The site on the flagellar protein FliT posed a problem of mixed chemistry. Its helices and adjoining loops placed leucine, isoleucine and phenylalanine side chains among arginines and acidic residues, so a binder had to cover nonpolar surface while accommodating charges of both signs. The binder was a 124-residue nanobody, numbered here sequentially along its chain. All structures and outcomes below were computed rather than measured, and remain unverified predictions.

Target sequence: MSRLSTLIAEARSGLSIQERIPDERWVAIASQCEAAEIAEIERRIMCLRAELEMVEEWDGDTIDDINIAISHFSQLLNIATRGP

Starting nanobody sequence: QVQLQESGGGLVQAGDSLRLSCAASGRTSSIYTMGWFRQAPGKEREFVAGIRRSSGKTHYADFVKGRFTISRDNVKNTVYLQMNSLKPEDTAVYYCAASSLGFVPRSPELIDYWGQGTQVTVSS

Modelled complex:
């Protein structure tokens, strides 16, 4: 399990299976990302875009979930690469 | 942390059935989806089937063609893969996979937790 996966799992602490990670917790993850996590975020965004291209156009729920994930990882990347 | 433990692999003949199990333990509230990937010798790990834990919605790779069924037992934090009409080309190590994503990922790079794998061998 990667350090990024660990940070995301910790950010879900206290959440039910149906609950999404709040925006403020995504920002907290970004503050802890180093070069390895940044590279992993970049790979995940690429994989998510590839997944989106394969989803049937009628599966709006899956499309929405992928776009939310892309949005969160893109936000992580922006914050993590801006520097102090 | 999450640990995934597979069981149920073995040697069977073409046309046989086999049922794989995967039990999750630890911080299972961080798991949104569970599923199965497989890896044949000399090949990359490929998606087989996945299930969303909250809704029970399932997804299958095209090669499954209705032969495999994924199911869950949320009380036991366990998923099952019922494999019917097995073919020699189904021979692989089968890995349990878990993700914190809200959809079932087909890319191994999006998986957060992996099991150790269980061997399935289908002789002709």

In the starting model, the nanobody's CDR1 loop lay against the target's Ala9, Arg12 and Ile17, while CDR2 formed salt bridges with Asp59 and Asp65. CDR3 reached from the target's N-terminus across Arg44, Cys47, Leu48 and Glu51 to Ile66. Each round mutated the nanobody and compared the result with the baseline, the best design up to that point.

Round 1 tested Gly102Asp, and the predicted verdict was an equivalent binder. Like the glycine, the new CDR3 aspartate only grazed the target's Asp65, perhaps staying too distant for the like charges to matter. The binder's Leu101 gained contact with the target's Phe73, without evident benefit. The baseline was unchanged.

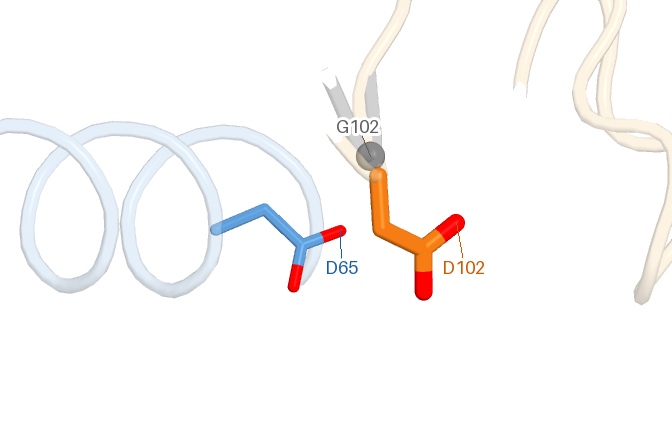
Gly102Asp near the target's Asp65, with the old side chain in gray, the new one in orange and target residues in blue. These views use one predicted model apiece and draw its polar contacts as dashes; the text counts only contacts that most of the models share.

With Phe103Leu in round 2, predicted binding held steady. The CDR3 phenylalanine had lain against the target's Leu48, Glu51, Asp65 and Ile66, whereas leucine reached only Leu48; the binder's Leu101 again met Phe73. The broad coverage of the ring therefore appeared dispensable, although the mutation was not retained.

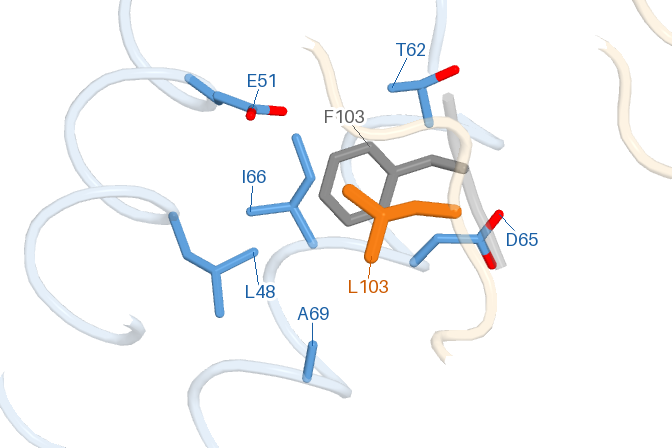
Phe103Leu with the target's Leu48, Glu51, Asp65 and Ile66.

In round 3, Ser54Phe was likely a neutral change. The CDR2 serine had just brushed the target loop at Ile17 and Gln18, and phenylalanine made no persistent contact at all. The added hydrophobic surface apparently found nothing to bury itself against, and serine stayed.

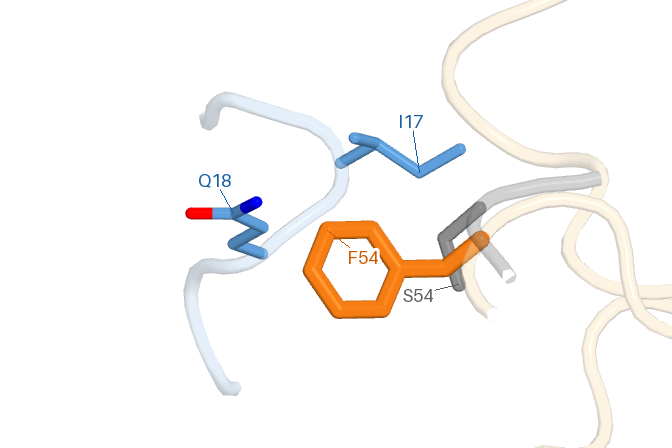
Ser54Phe beside the target's Ile17 and Gln18.

In the modelled complex of round 4, the Ser100Leu variant bound more favorably than the baseline. Serine at this CDR3 position had scarcely reached the target's Ile8, while leucine settled against Ser5, Ile8 and Ala9. Covering this largely nonpolar helix face probably outweighed the loss of contact between the binder's Ser30 and the target's Ala9. The variant became the baseline.

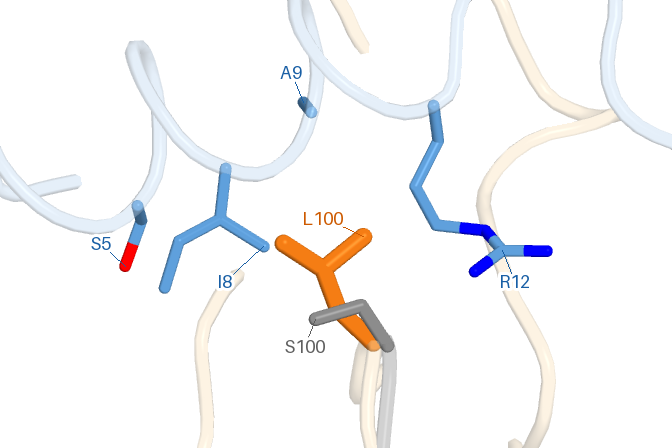
Ser100Leu with the target's Ser5, Ile8, Ala9 and Arg12.

The Asp112Arg variant of round 5, modelled with the target, was seemingly a much weaker binder. The CDR3 aspartate had rested against the target's Ser5, hydrogen-bonded to it and formed a salt bridge with Arg44. The arginine could not be placed reliably, so its contacts were unknown. Replacing an ion pair with two positive charges was a plausible cause, and the mutation was discarded.

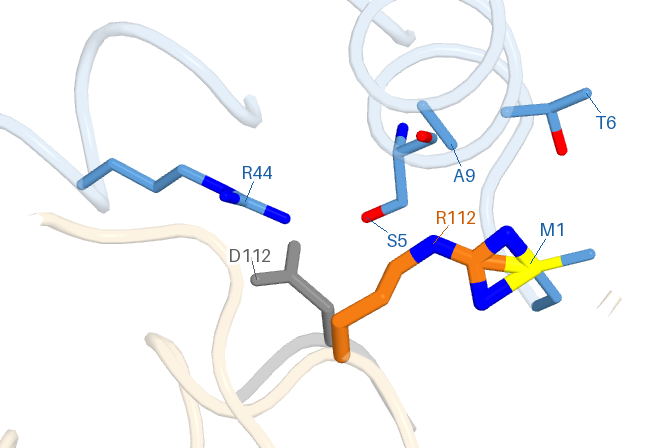
Asp112Arg near the target's Met1, Ser5 and Arg44.

As for Ser107Arg in round 6, predicted binding got worse. Serine in CDR3 had touched the target's Cys47 and made a backbone hydrogen bond to Glu51. Arginine kept Cys47 and added Ala50, but lost that bond and formed no salt bridge with the glutamate. The long side chain may have shifted the loop, a cost not offset by the binder's Ser30 and Leu101 reaching Ala9 and Phe73. Serine was kept.

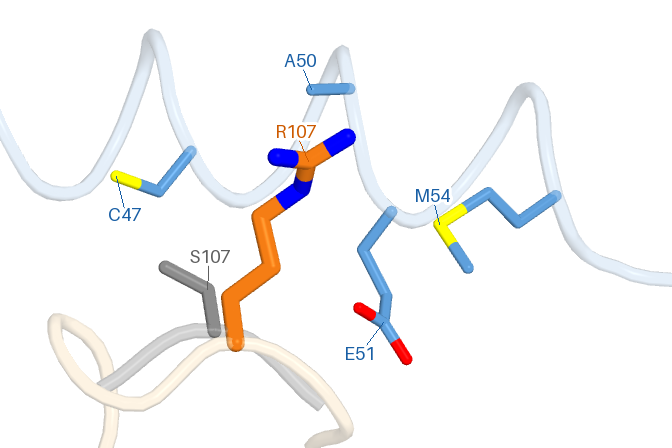
Ser107Arg with the target's Cys47, Ala50 and Glu51.

Round 7 combined Arg53Trp + Phe103Tyr, and the predicted verdict was an impaired binder. In CDR2, tryptophan met the target's Ile17, where arginine had no lasting contact in this baseline. In CDR3, tyrosine preserved the contacts with Leu48, Asp65 and Ile66 and added a hydrogen bond to Glu51. These gains did not explain the decline, which could not be assigned to either mutation. Both were dropped.

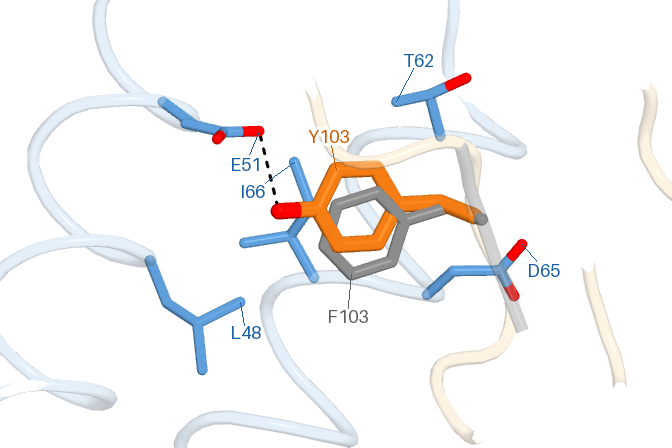
Phe103Tyr, one mutation of the pair, with the target's Leu48, Glu51, Asp65 and Ile66.

With Tyr32Leu in round 8, predicted binding improved. The CDR1 tyrosine had lain against the target's Arg12 and Ile17 and hydrogen-bonded to Arg12 and the Glu19 backbone. Leucine gave up both bonds but kept the packing, while the binder's Ser30 and Leu101 gained contact with Ala9 and Phe73. An aliphatic side chain may have fitted better between the isoleucine and the arginine's hydrocarbon stem. Leu32 joined Leu100 in the baseline.

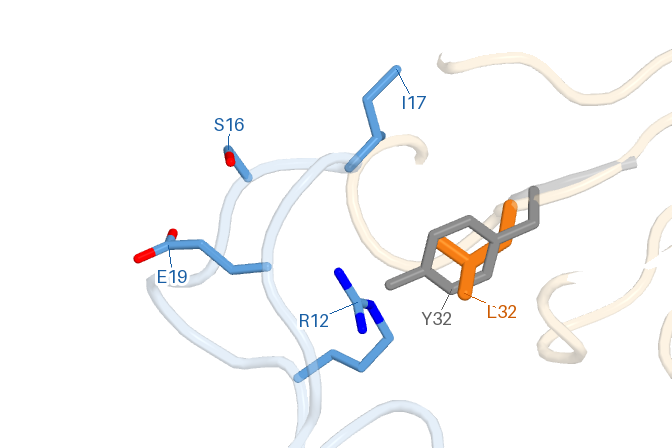
Tyr32Leu with the target's Arg12, Ile17 and Glu19.

In round 9, Ile31Val + Leu101Tyr likely made no net difference. Either residue at position 31 in CDR1 only skimmed the target's Ile17. In CDR3, Tyr101 kept the leucine's contact with Phe73, added Leu48 and Ala69, and hydrogen-bonded to Arg44. The binder's Ser54 reached Gln18, but its Leu110 lost contact with Arg44, so gains and losses may have cancelled. Neither mutation was carried forward.

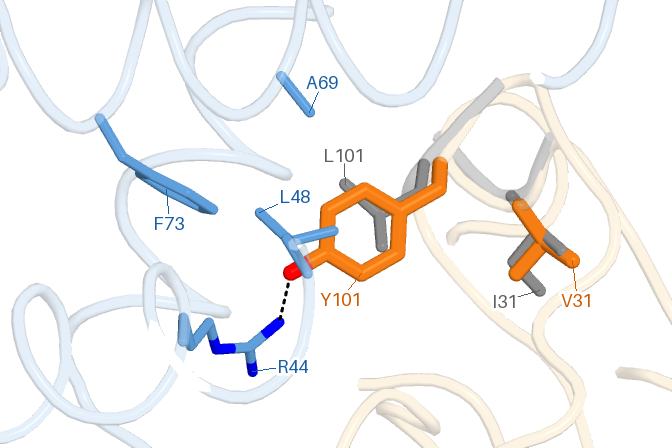
Ile31Val + Leu101Tyr, with the target's Arg44, Leu48, Ala69 and Phe73.

In the modelled complex of round 10, the Ser54Asn variant bound about as favorably as the baseline. Serine now rested against the target's Ile17, and asparagine did the same without adding a hydrogen bond. Together with the phenylalanine result, this suggested a tolerant position at the edge of the interface. Serine remained.

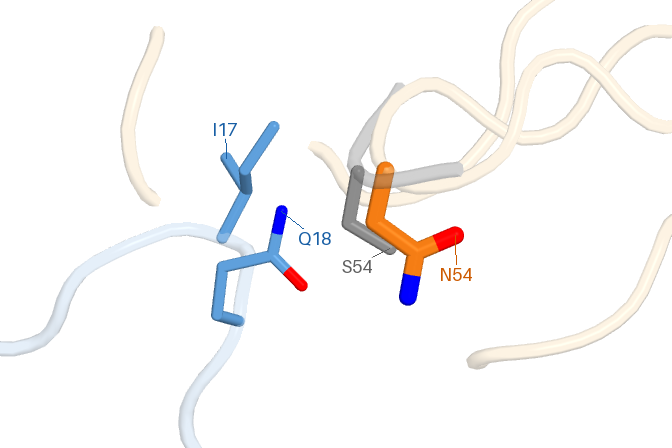
Ser54Asn beside the target's Ile17 and Gln18.

The Arg106Lys + Leu110Tyr variant of round 11 appeared in the model to be a far weaker binder. Lysine preserved the backbone hydrogen bond from position 106 to the target's Glu51 and also leaned against that residue. Further along CDR3, Leu110 had nestled among Arg44, Cys47, Leu48 and Glu51. Tyrosine retained only Cys47 and Leu48, hydrogen-bonding to their backbone. A poorly fitting ring was plausible, but this round could not separate the two mutations, and both were rejected.

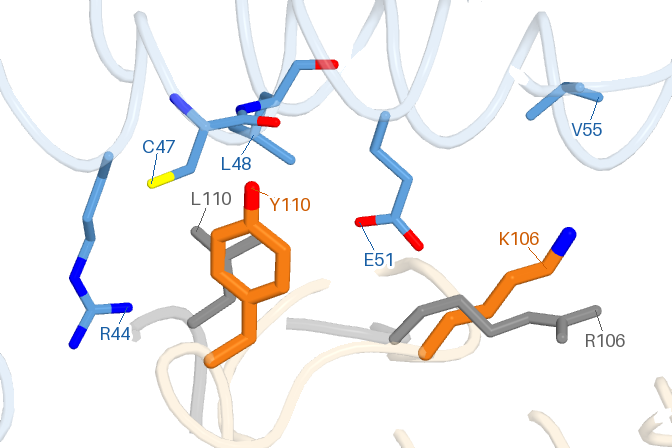
Arg106Lys + Leu110Tyr with the target's Arg44, Cys47, Leu48 and Glu51.

When it came to Leu32Val in round 12, predicted binding declined. Leucine had sat firmly against the target's Arg12 and Ile17, whereas valine made only glancing contact with either. Valine is one carbon shorter and branches next to the backbone, so it probably lacked the reach needed from CDR1. Leucine stayed.

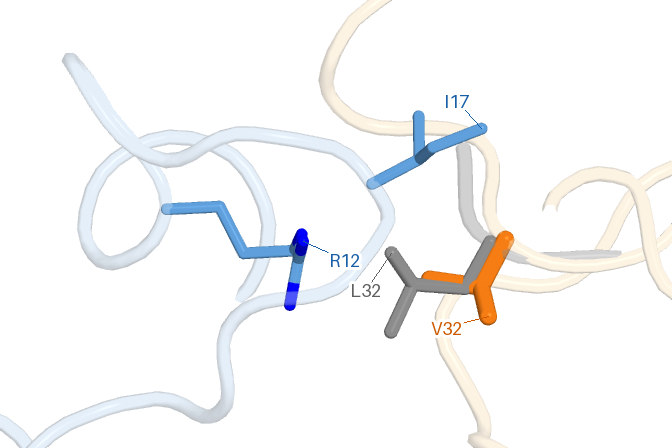
Leu32Val with the target's Arg12 and Ile17.

Round 13 tested Phe103His, and the predicted verdict was an improved binder. Phenylalanine had contacted the target's Leu48, Asp65 and Ile66; histidine kept only Ile66 but hydrogen-bonded to Glu51. A compact polar ring plausibly suited this acidic neighborhood better than phenylalanine or leucine. Tyrosine had also bonded to Glu51 in an unfavorable variant, but it was bulkier and accompanied by a second mutation. His103 entered the baseline.

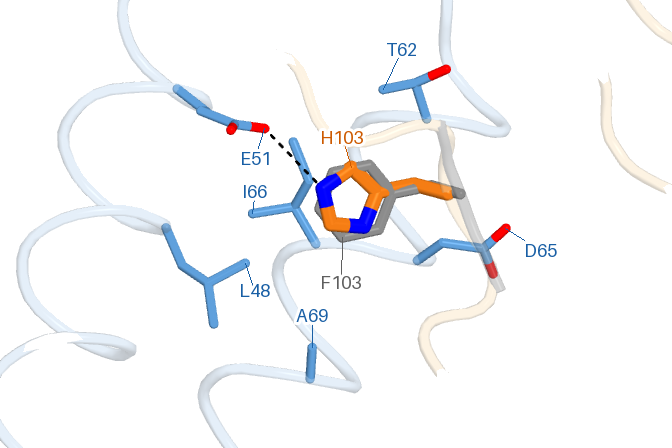
Phe103His with the target's Leu48, Glu51, Asp65 and Ile66.

With Leu110Tyr alone in round 14, predicted binding weakened sharply. Tyrosine lost the leucine's contacts with the target's Leu48 and Glu51, lying instead against Arg43, Arg44 and Cys47 and hydrogen-bonding to the backbone of both arginines. The binder's Arg52 also lost its bond to Thr62, although Lys57 and His103 gained contacts. The ring seemed too large for the site, and could by itself have accounted for the round 11 result. Leucine was retained.

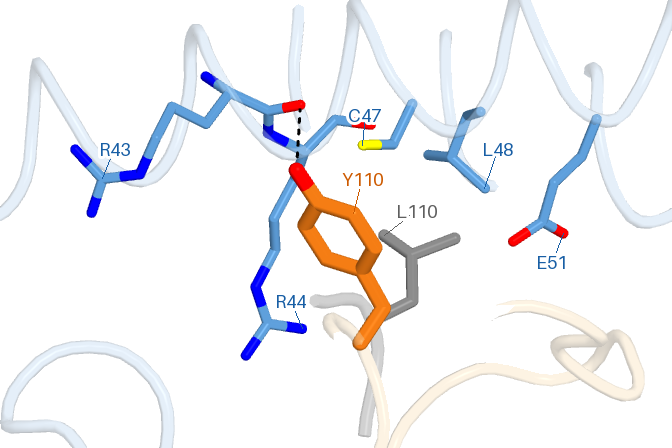
Leu110Tyr with the target's Arg43, Arg44, Cys47, Leu48 and Glu51.

In round 15, Pro105Arg was likely a major setback. Proline had hardly touched the target's Glu51, and arginine merely grazed Glu51, Val55 and Thr62. Elsewhere, the binder's His103 and Leu110 both lost their hold on Glu51, and its Arg52 gave up a hydrogen bond to Thr62 while its His59 gained one. Because proline restricts the backbone, its role was probably to shape CDR3 for its neighbors. It was left in place.

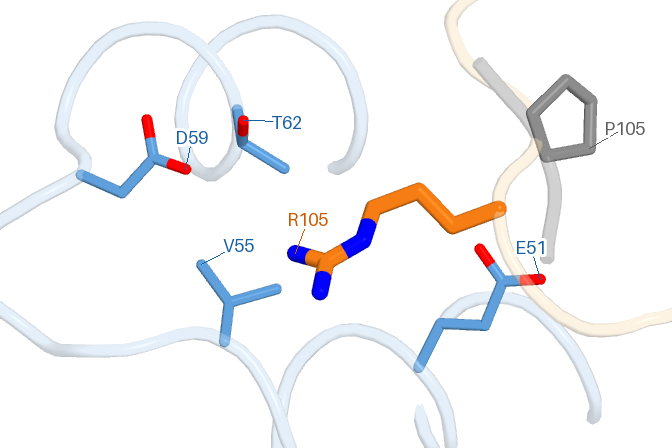
Pro105Arg near the target's Glu51, Val55 and Thr62.

In the modelled complex of round 16, the Leu32Tyr variant bound far less favorably than the baseline. The restored tyrosine touched the target's Ile17 but lost Arg12, and recovered neither of its earlier hydrogen bonds. This supported a preference for leucine's intermediate size, though the contacts did not fully explain so large a drop. Leu32 was kept.

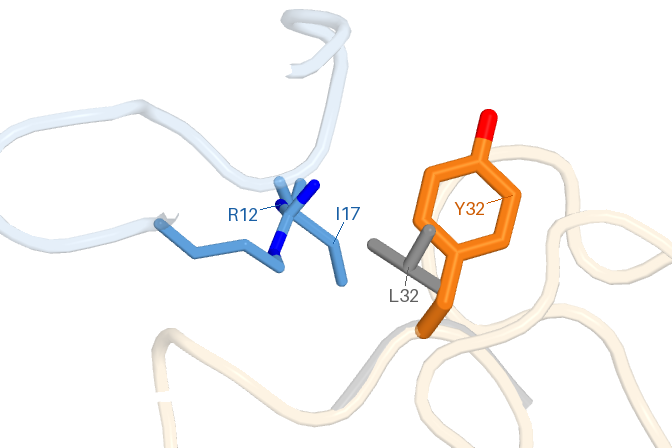
Leu32Tyr with the target's Arg12 and Ile17.

The Gly102Leu + Arg106Asn variant of round 17 was, in the model, seemingly a stronger binder. Leu102 rested against the target's Asp65, which glycine had only skirted. Asn106 maintained the backbone hydrogen bond to Glu51, as expected of an interaction that needs no particular side chain, and the binder's Ser107 gained a further bond to Glu51. Added packing or a better-seated CDR3 may have been responsible, but neither mutation was tested alone. Both passed into the baseline.

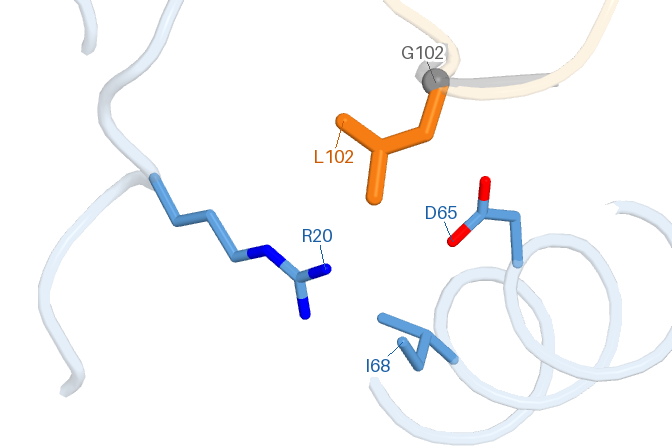
Gly102Leu, one mutation of the pair, with the target's Arg20, Asp65 and Ile68.

As for Leu110Asp in round 18, predicted binding got worse. Aspartate formed a salt bridge with the target's Arg43 and a backbone hydrogen bond to Arg44, but surrendered all of the leucine's packing. Among other shifts, the binder's Ser107 lost its backbone bond to Glu51, and its Lys57 switched from Asp59 to Asp65. As with tyrosine, new polar interactions apparently could not replace a close nonpolar fit, and the mutation was rejected.

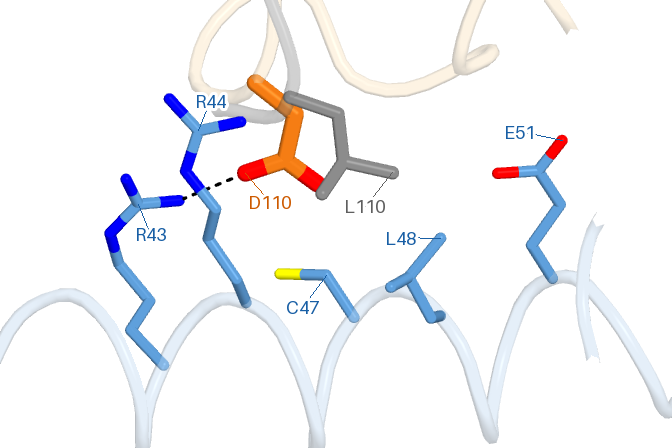
Leu110Asp with the target's Arg43, Arg44, Cys47, Leu48 and Glu51.

Round 19 tested Tyr113Ile, and the predicted verdict was an equivalent binder. Both side chains, at the end of CDR3, lay against the target's Met1, although the binder's Ser30 lost contact with Arg12 in the variant. The methionine contact seemed to require neither a ring nor a hydroxyl, and the baseline stood.

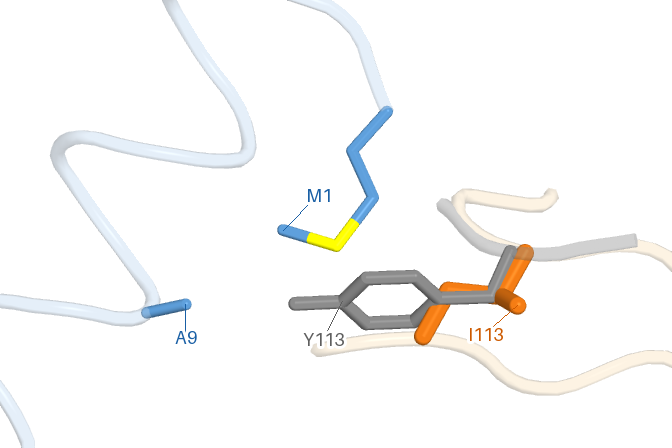
Tyr113Ile near the target's Met1 and Ala9.

The best design overall was the round 17 variant, carrying Tyr32Leu + Ser100Leu + Gly102Leu + His at position 103 in place of Phe + Arg106Asn. It was predicted to bind far better than the starting nanobody, and its interface was modelled with confidence.

Final nanobody sequence: QVQLQESGGGLVQAGDSLRLSCAASGRTSSILTMGWFRQAPGKEREFVAGIRRSSGKTHYADFVKGRFTISRDNVKNTVYLQMNSLKPEDTAVYYCAASLLLHVPNSPELIDYWGQGTQVTVSS

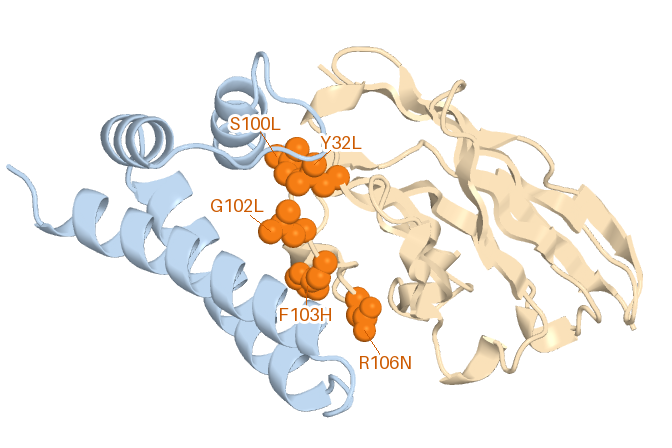
The whole final complex, with the target in pale blue, the binder in pale orange and the side chains that differed from the start as orange spheres.

Overall, the predictions favored well-fitted leucines at three binder positions: 100 against the target's Ser5, Ile8 and Ala9, 32 against Arg12 and Ile17, and 110 among Arg44, Cys47, Leu48 and Glu51. On the polar side, they favored an acidic residue at 112 facing Ser5 and Arg44, and a CDR3 shape that surrounded Glu51 with hydrogen bonds from His103, the backbone at 106 and a small serine at 107, probably supported by Pro105. Leu102 and Asn106 were supported only as a pair. The binder's Arg52 and Lys57 paired with the target's Asp65 and Asp59 but were never varied, while positions 54 and 113 tolerated the substitutions tried.

The predictions argued against arginine at binder positions 105, 107 and 112, tyrosine or valine at 32, and tyrosine or aspartate at 110. In these models, the target favored side chains sized to its nonpolar patches, and extra hydrogen bonds or salt bridges did not compensate for disturbing that fit.